User: The target is bacterial dephospho-CoA kinase.

Target sequence: MVKWENYREKLEYLKKCFEEKECLSADVEVRLLLPGDEGFQLDRNVPYLLVRYYLDGDNYRERKIELFEYYLDKDIKELMSFLTALVKEFIAEVEQTEYGGG

Starting binder: SEIARKAEEALRDLRQIARRIAMYRIELPMLWQLLRLVDRILAGMGPGPEYEMFENLQKRVRRKIVKVERMIVALERRYKATAERRERLIAQ

Modelled complex:
């Protein structure tokens, strides 16, 4: 298993992109968590994208998208596009579940 | 340093919270405008499938307004708490 530290520079760039520039909607909060960050929740050293869709106040649905080596080996633009698509897929699933398709 | 890194993370949190509040504050008057339009459409319409469609839209818009108002309150509270935590970190 390749250690996540080998991708630190790429991971820090992704963190800034999702936390500072990427804004999919006001209902959605996206964070990238590295092992050792405040609020890191896995019992293994795998970075992940934490996606929360807020339904009301502090009521939300969440998904952790683990960033394994084969994701991190992608070109940065390709990786951003891929991760954004996964986040949008989760948002659509929550909206279908909570608000229905019709 | 660890304290400096935590303070920087808190600052990024504050920026994200502020951005979400700003987005909700832009959305809220648009939702009220939509609600007023839907109310006018319903007032001029007799019962039927089209009426039910707009009535369902009216209910969804009203629920979204309530959600947006509640989210702004919650996010302003989080902003204040996060700002206070960052100030404590900087003071160390």
């Amino acid at each position: 298993m390749v250690k996540w530290e080998n991708y630190r520079e790429k991971l820090e760039y992704l963190k800034k992109c999702f936390e500072e520039k990427e804004c999919l909607s006001a209902d959605v909060e996206v964070r990238l968590l590295l092992p050792g960050d405040e609020g890191f929740q896995l019992d293994r050293n795998v970075p992940y994208l934490l996606v929360r869709y807020y339904l009301d106040g502090d009521n939300y649905r969440e998904r952790k998208i683990e960033l394994f080596e084969y994701y991190l080996d992608k070109d940065i633009k390709e990786l951003m596009s891929f991760l954004t698509a996964l986040v949008k897929e989760f948002i659509a699933e929550v909206e279908q579940t909570e608000y229905g398709g019709g | 340093s660890e304290i400096a890194r935590k303070a920087e993370e808190a600052l990024r949190d504050l920026r994200q919270i502020a951005r979400r509040i700003a987005m909700y504050r832009i959305e809220l008057p648009m939702l009220w405008q939509l609600l007023r339009l839907v109310d006018r459409i319903l007032a001029g319409m007799g019962p039927g499938p089209e009426y039910e469609m707009f009535e369902n839209l009216q209910k969804r818009v009203r629920r979204k307004i309530v959600k947006v108002e509640r989210m702004i309150v919650a996010l302003e509270r989080r902003y204040k708490a996060t700002a206070e935590r960052r100030e404590r970190l900087i003071a160390q």

Reply: All structures and outcomes here are computed predictions, untested by experiment.

User: The first mutant has E9D and R15Y in binder helix 1. E9 lies near the like-charged target D37, and R15 has no steady contact. What happens?

Reply: Predicted binding is essentially unchanged, so the starting binder remains the reference. D9 keeps the negative charge near target D37, and Y15 finds no partner.

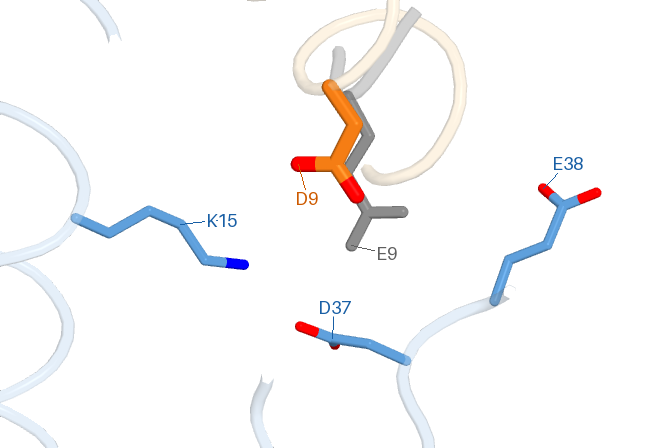
E9D near target K15, D37 and E38, with the old side chain gray, the new one orange and target residues blue. Dashes in these pictures mark polar contacts in a single prediction; some don't hold up in repeat predictions, and the text doesn't count them.

User: What about R15L with K67I? In helix 2, K67 forms a salt bridge with target D27, hydrogen-bonds to the target's Y54 backbone and touches its L55.

Reply: This mutant underperforms in silico. L15 grazes target E20, and I67 rests against target D56. Losing lysine's polar contacts is the likely cost.

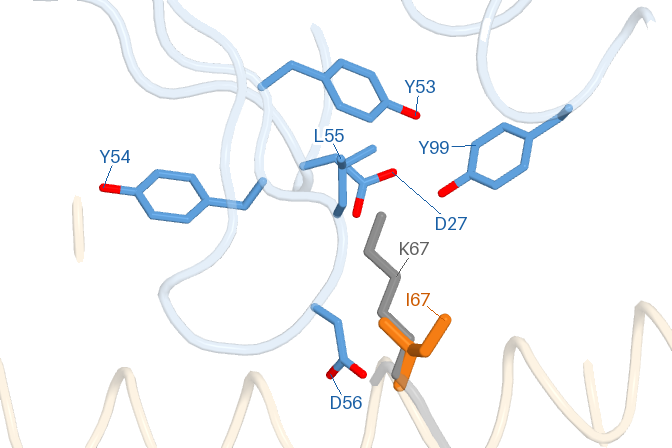
K67I with target D27, Y54, L55 and D56.

User: And Q16M with E76Q? Q16, in helix 1, hydrogen-bonds to the target backbone at E19 and V30. E76, in helix 2, has no lasting contact.

Reply: Predicted binding is improved, and this becomes the reference. M16 lies against target E19 and E29, while Q76 stays unengaged. Methionine's flexible, nonpolar chain probably packs better here, though neither substitution is tested alone.

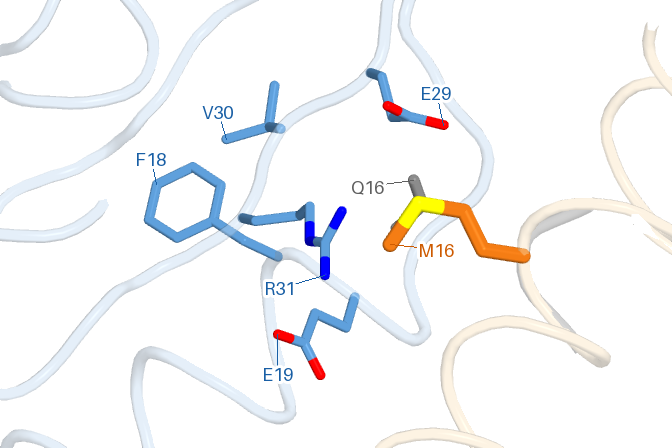
Q16M with target E19, E29 and V30.

User: How do D13G and R85Q fare? D13 in helix 1 pairs with target R31, and R85 in helix 2 with target E38.

Reply: Predicted binding stays about level, and the reference stands. Both salt bridges vanish, as does one from binder R5 to target D37, suggesting that they contribute little.

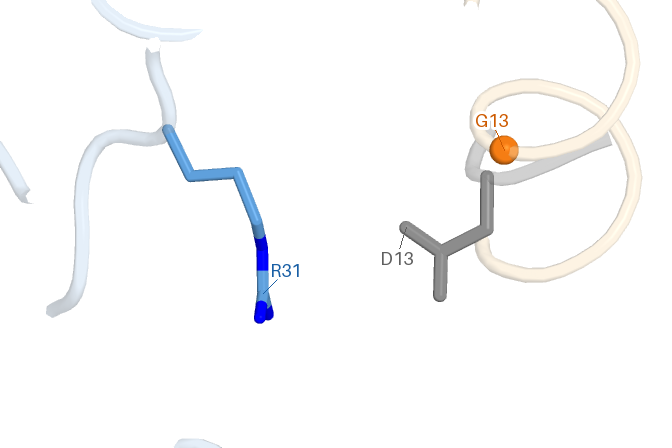
D13G with target R31.

User: What about E9G with R20I? E9 still neighbors target D37. R20, in helix 1, bonds to the target's A26 backbone, pairs with its E29 and leans on its Y54.

Reply: Predicted binding is reduced. G9 has no partner, I20 only touches target A26, and binder D13 loses its salt bridge. Isoleucine cannot replace arginine's polar interactions, which may explain the decline.

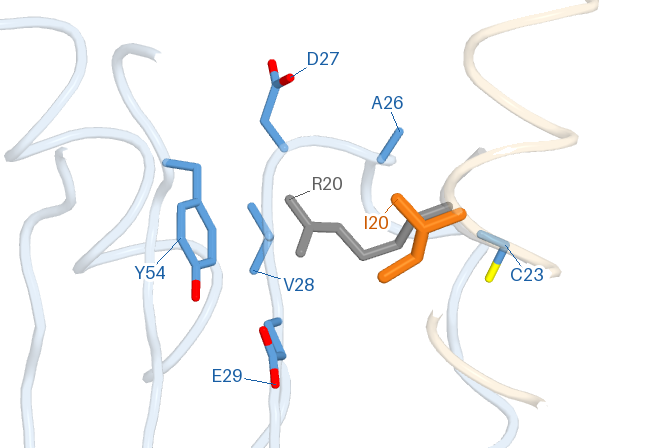
R20I with target A26, E29 and Y54.

User: And A74Y alone? A74, in helix 2, touches target G57.

Reply: It outperforms the reference in silico and is carried forward. Y74 spans target Y54, G57 and D58, so the ring apparently covers surface that alanine cannot reach.

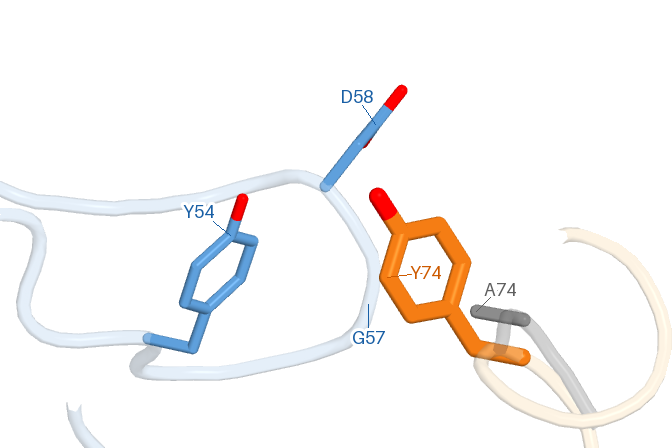
A74Y with target Y54, G57 and D58.

User: What does Y24M do? Y24, in helix 1, sits against target A26 and D27, hydrogen-bonding to the former's backbone and to the latter.

Reply: It is predicted to destabilize the complex greatly. M24 retains only the contact with target A26, suggesting that tyrosine's ring, its hydroxyl or both matter at this loop.

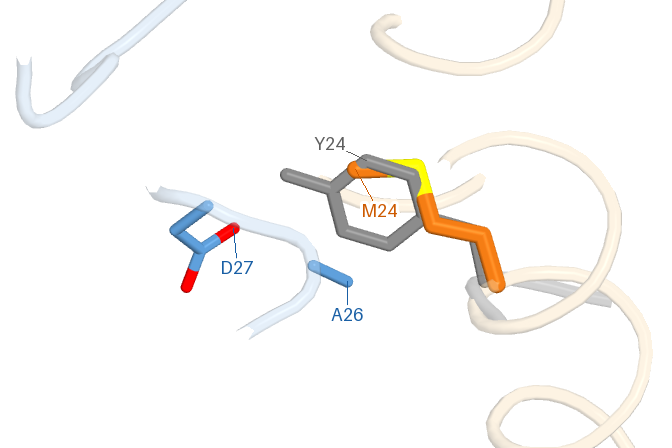
Y24M with target A26 and D27.

User: How about E9D with R20L? E9 is near target D37, and R20 engages target A26, E29 and Y54.

Reply: Predicted binding falls sharply. No reliable binding arrangement emerges, so contacts cannot explain it. The earlier tolerance of a mutant carrying E9D points toward R20L.

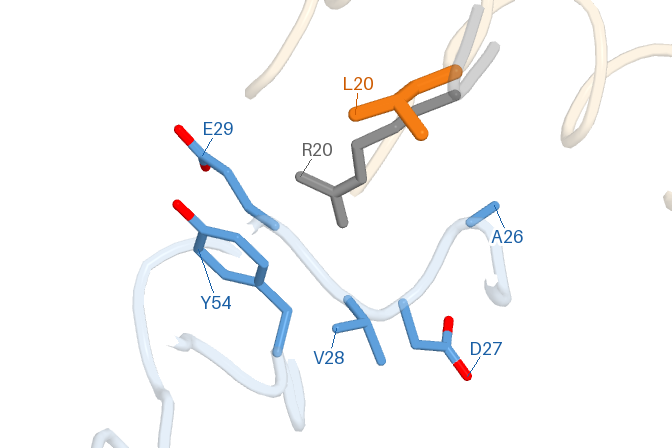
R20L with target A26, E29 and Y54.

User: And D13Y with R70Y? D13 forms a salt bridge with target R31, and R70, in helix 2, forms one with target D56.

Reply: The pair underperforms by a wide margin in silico. Y13 hydrogen-bonds to target E29, and Y70 lies on target D56 and G57. Since the D13 bridge seems dispensable, the cost may come from losing R70's charge or accommodating bulky rings.

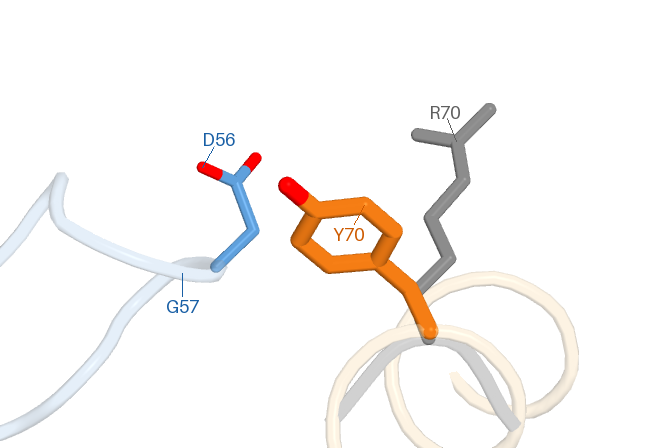
R70Y with target D56 and G57.

User: What about K67A alone? In the reference, K67 contacts target D27, Y54, L55 and Y99.

Reply: Predicted binding is reduced. A67 merely brushes target L55 and D56. As with isoleucine, the salt bridge and hydrogen bonding disappear, which supports a role for lysine's long, charged side chain.

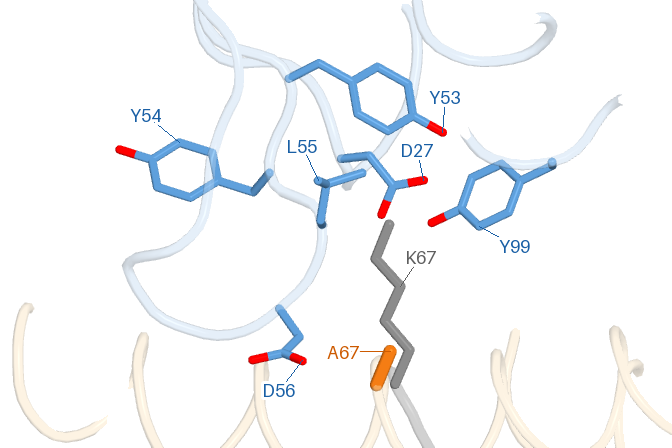
K67A with target D27, Y54, L55 and Y99.

User: And R20N with Y74F? R20 meets target A26, E29 and Y54, while Y74 covers target Y54, G57 and D58.

Reply: This mutant is predicted to destabilize the complex. F74 keeps tyrosine's partners, but N20 touches only target A26. The shorter, neutral asparagine is therefore the likelier cause.

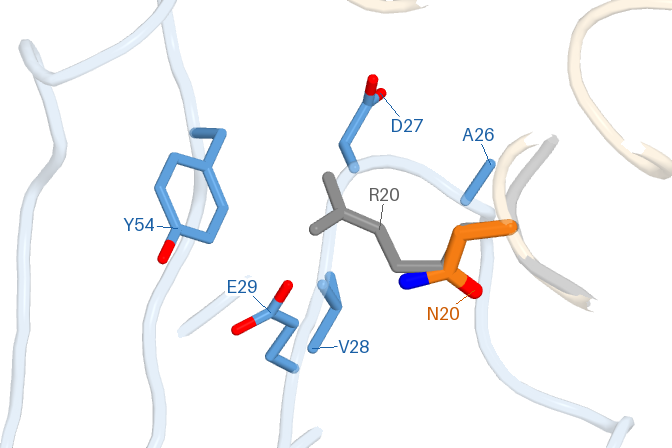
R20N with target A26, E29 and Y54.

User: What of R12H with Y74I? R12, in helix 1, pairs with target E19 near target K15. Y74 lies across target Y54, G57 and D58.

Reply: Predicted binding is greatly reduced. H12 has a hydrogen bond to target E19 in place of the salt bridge, and I74 reaches only target G57. Binder R20 also loses target E29. Either substitution could be responsible.

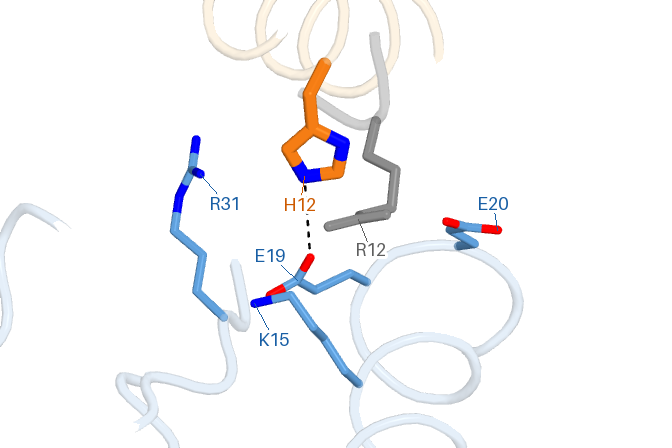
R12H with target K15 and E19.

User: How do E9R and M16K fare? E9 is close to target D37, and M16 rests on target E19 and E29.

Reply: They underperform in silico. R9 has no stable partner, and K16 only skims target E19, V30 and R31. Despite the nearby glutamates, packing seems to serve position 16 better than positive charge.

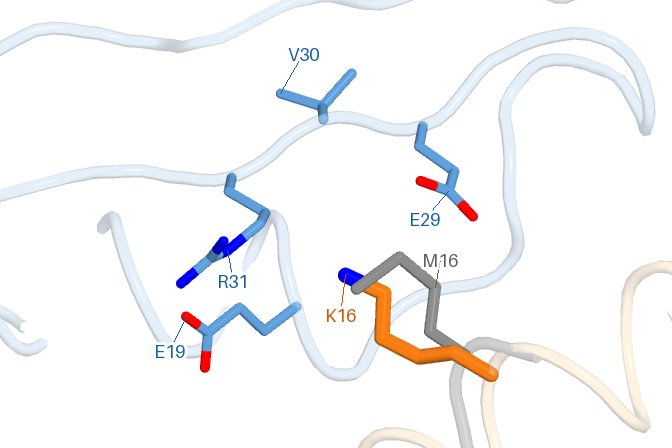
M16K with target E19, E29, V30 and R31.

User: And R20L by itself, replacing the arginine that contacts target A26, E29 and Y54?

Reply: Predicted binding drops steeply. L20 makes only glancing contact with target C23 and A26, and binder M16, Y24 and K67 also lose contacts. This substitution is damaging on its own, probably because leucine lacks arginine's reach, charge and hydrogen-bond donors.

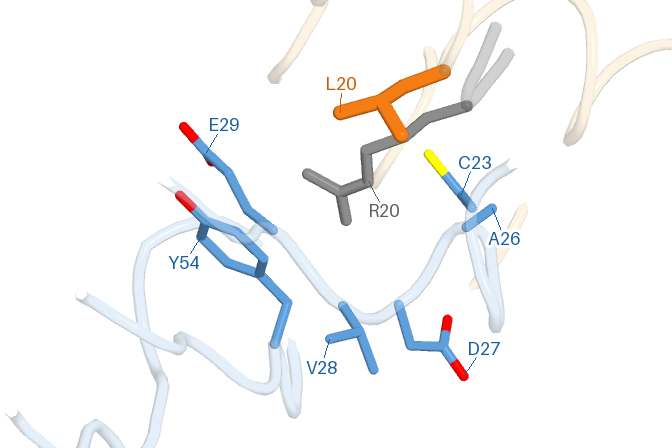
R20L with target C23, A26, E29 and Y54.

User: What about E9Q with K64R? E9 neighbors target D37, and K64, in helix 2, forms a salt bridge with target D27.

Reply: This mutant is predicted to stabilize the complex and becomes the reference. Q9 hydrogen-bonds to target E19, while R64 keeps the bridge. The new bond, relief of charge repulsion or arginine's broader charged group could each help, but their shares cannot be separated.

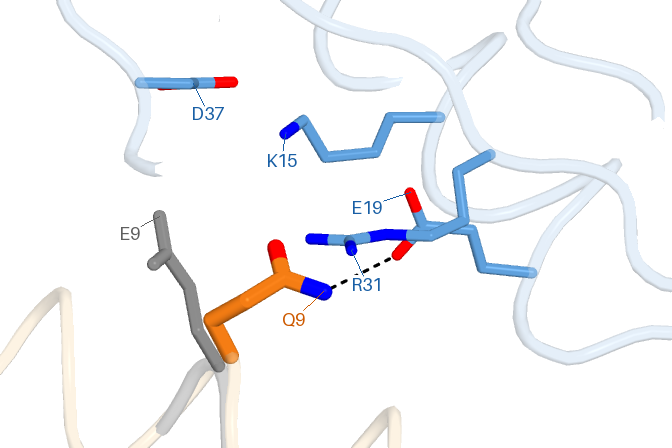
E9Q with target E19 and D37.

User: And R20S with Y24F? R20 engages target A26, E29 and Y54, and Y24 hydrogen-bonds to target A26 and D27.

Reply: The mutant underperforms in silico. S20 hardly reaches target A26, and F24 lies against target A26 and D27 without hydrogen bonds. Lost polar contacts at either position could explain this. The decline is milder than with Y24M, hinting that the ring itself is useful, although the references differ.

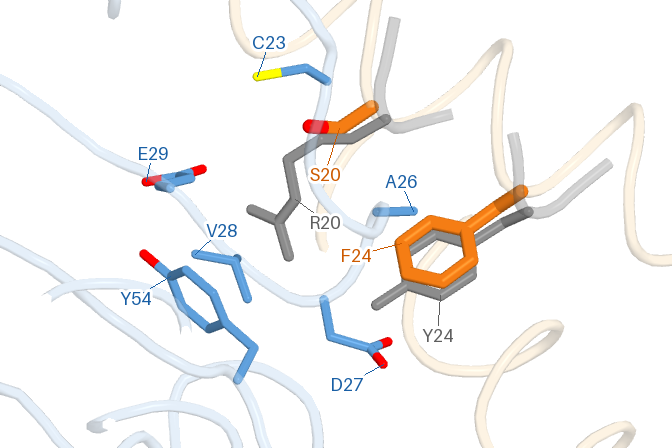
R20S and Y24F with target A26, D27, E29 and Y54.

User: Which design is best overall?

Reply: The reference carrying E9Q, Q16M, K64R, A74Y and E76Q, which far outperforms the start in silico.

Final binder: SEIARKAEQALRDLRMIARRIAMYRIELPMLWQLLRLVDRILAGMGPGPEYEMFENLQKRVRRRIVKVERMIVYLQRRYKATAERRERLIAQ

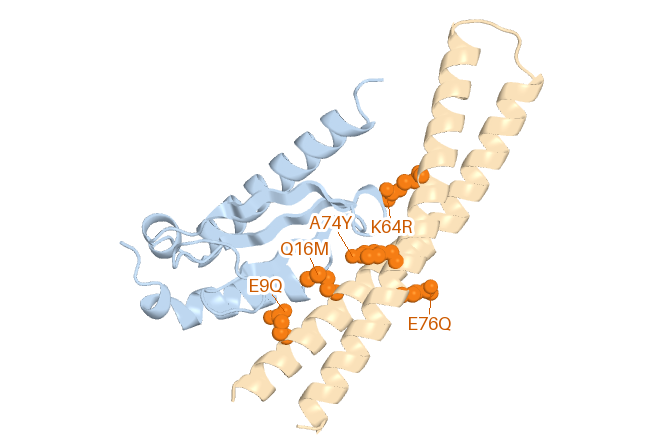
The final complex, with the target pale blue, the binder pale orange and substituted side chains as orange spheres.

User: What does this target want from a binder?

Reply: The predictions favor two helices that present long, positive side chains to an acidic surface. Single substitutions give the clearest support to binder R20 at target A26, E29 and Y54, and binder K67 at target D27. They also support binder Y24 at the target's A26–D27 loop, and an aromatic ring at binder position 74 over target Y54, G57 and D58.

Paired substitutions give less certain support to the binder's M16 for packing, Q9 for hydrogen bonding, and R12, R64 and R70 for salt bridges to target E19, D27 and D56, respectively. The bridges from binder D13 and R85 appear expendable.

On the binder, the predictions disfavor shorter, uncharged residues at 20 and 67, methionine at 24, and possibly lysine at 16 or isoleucine at 74. They favor adding packing while preserving the central salt bridges and hydrogen bonds.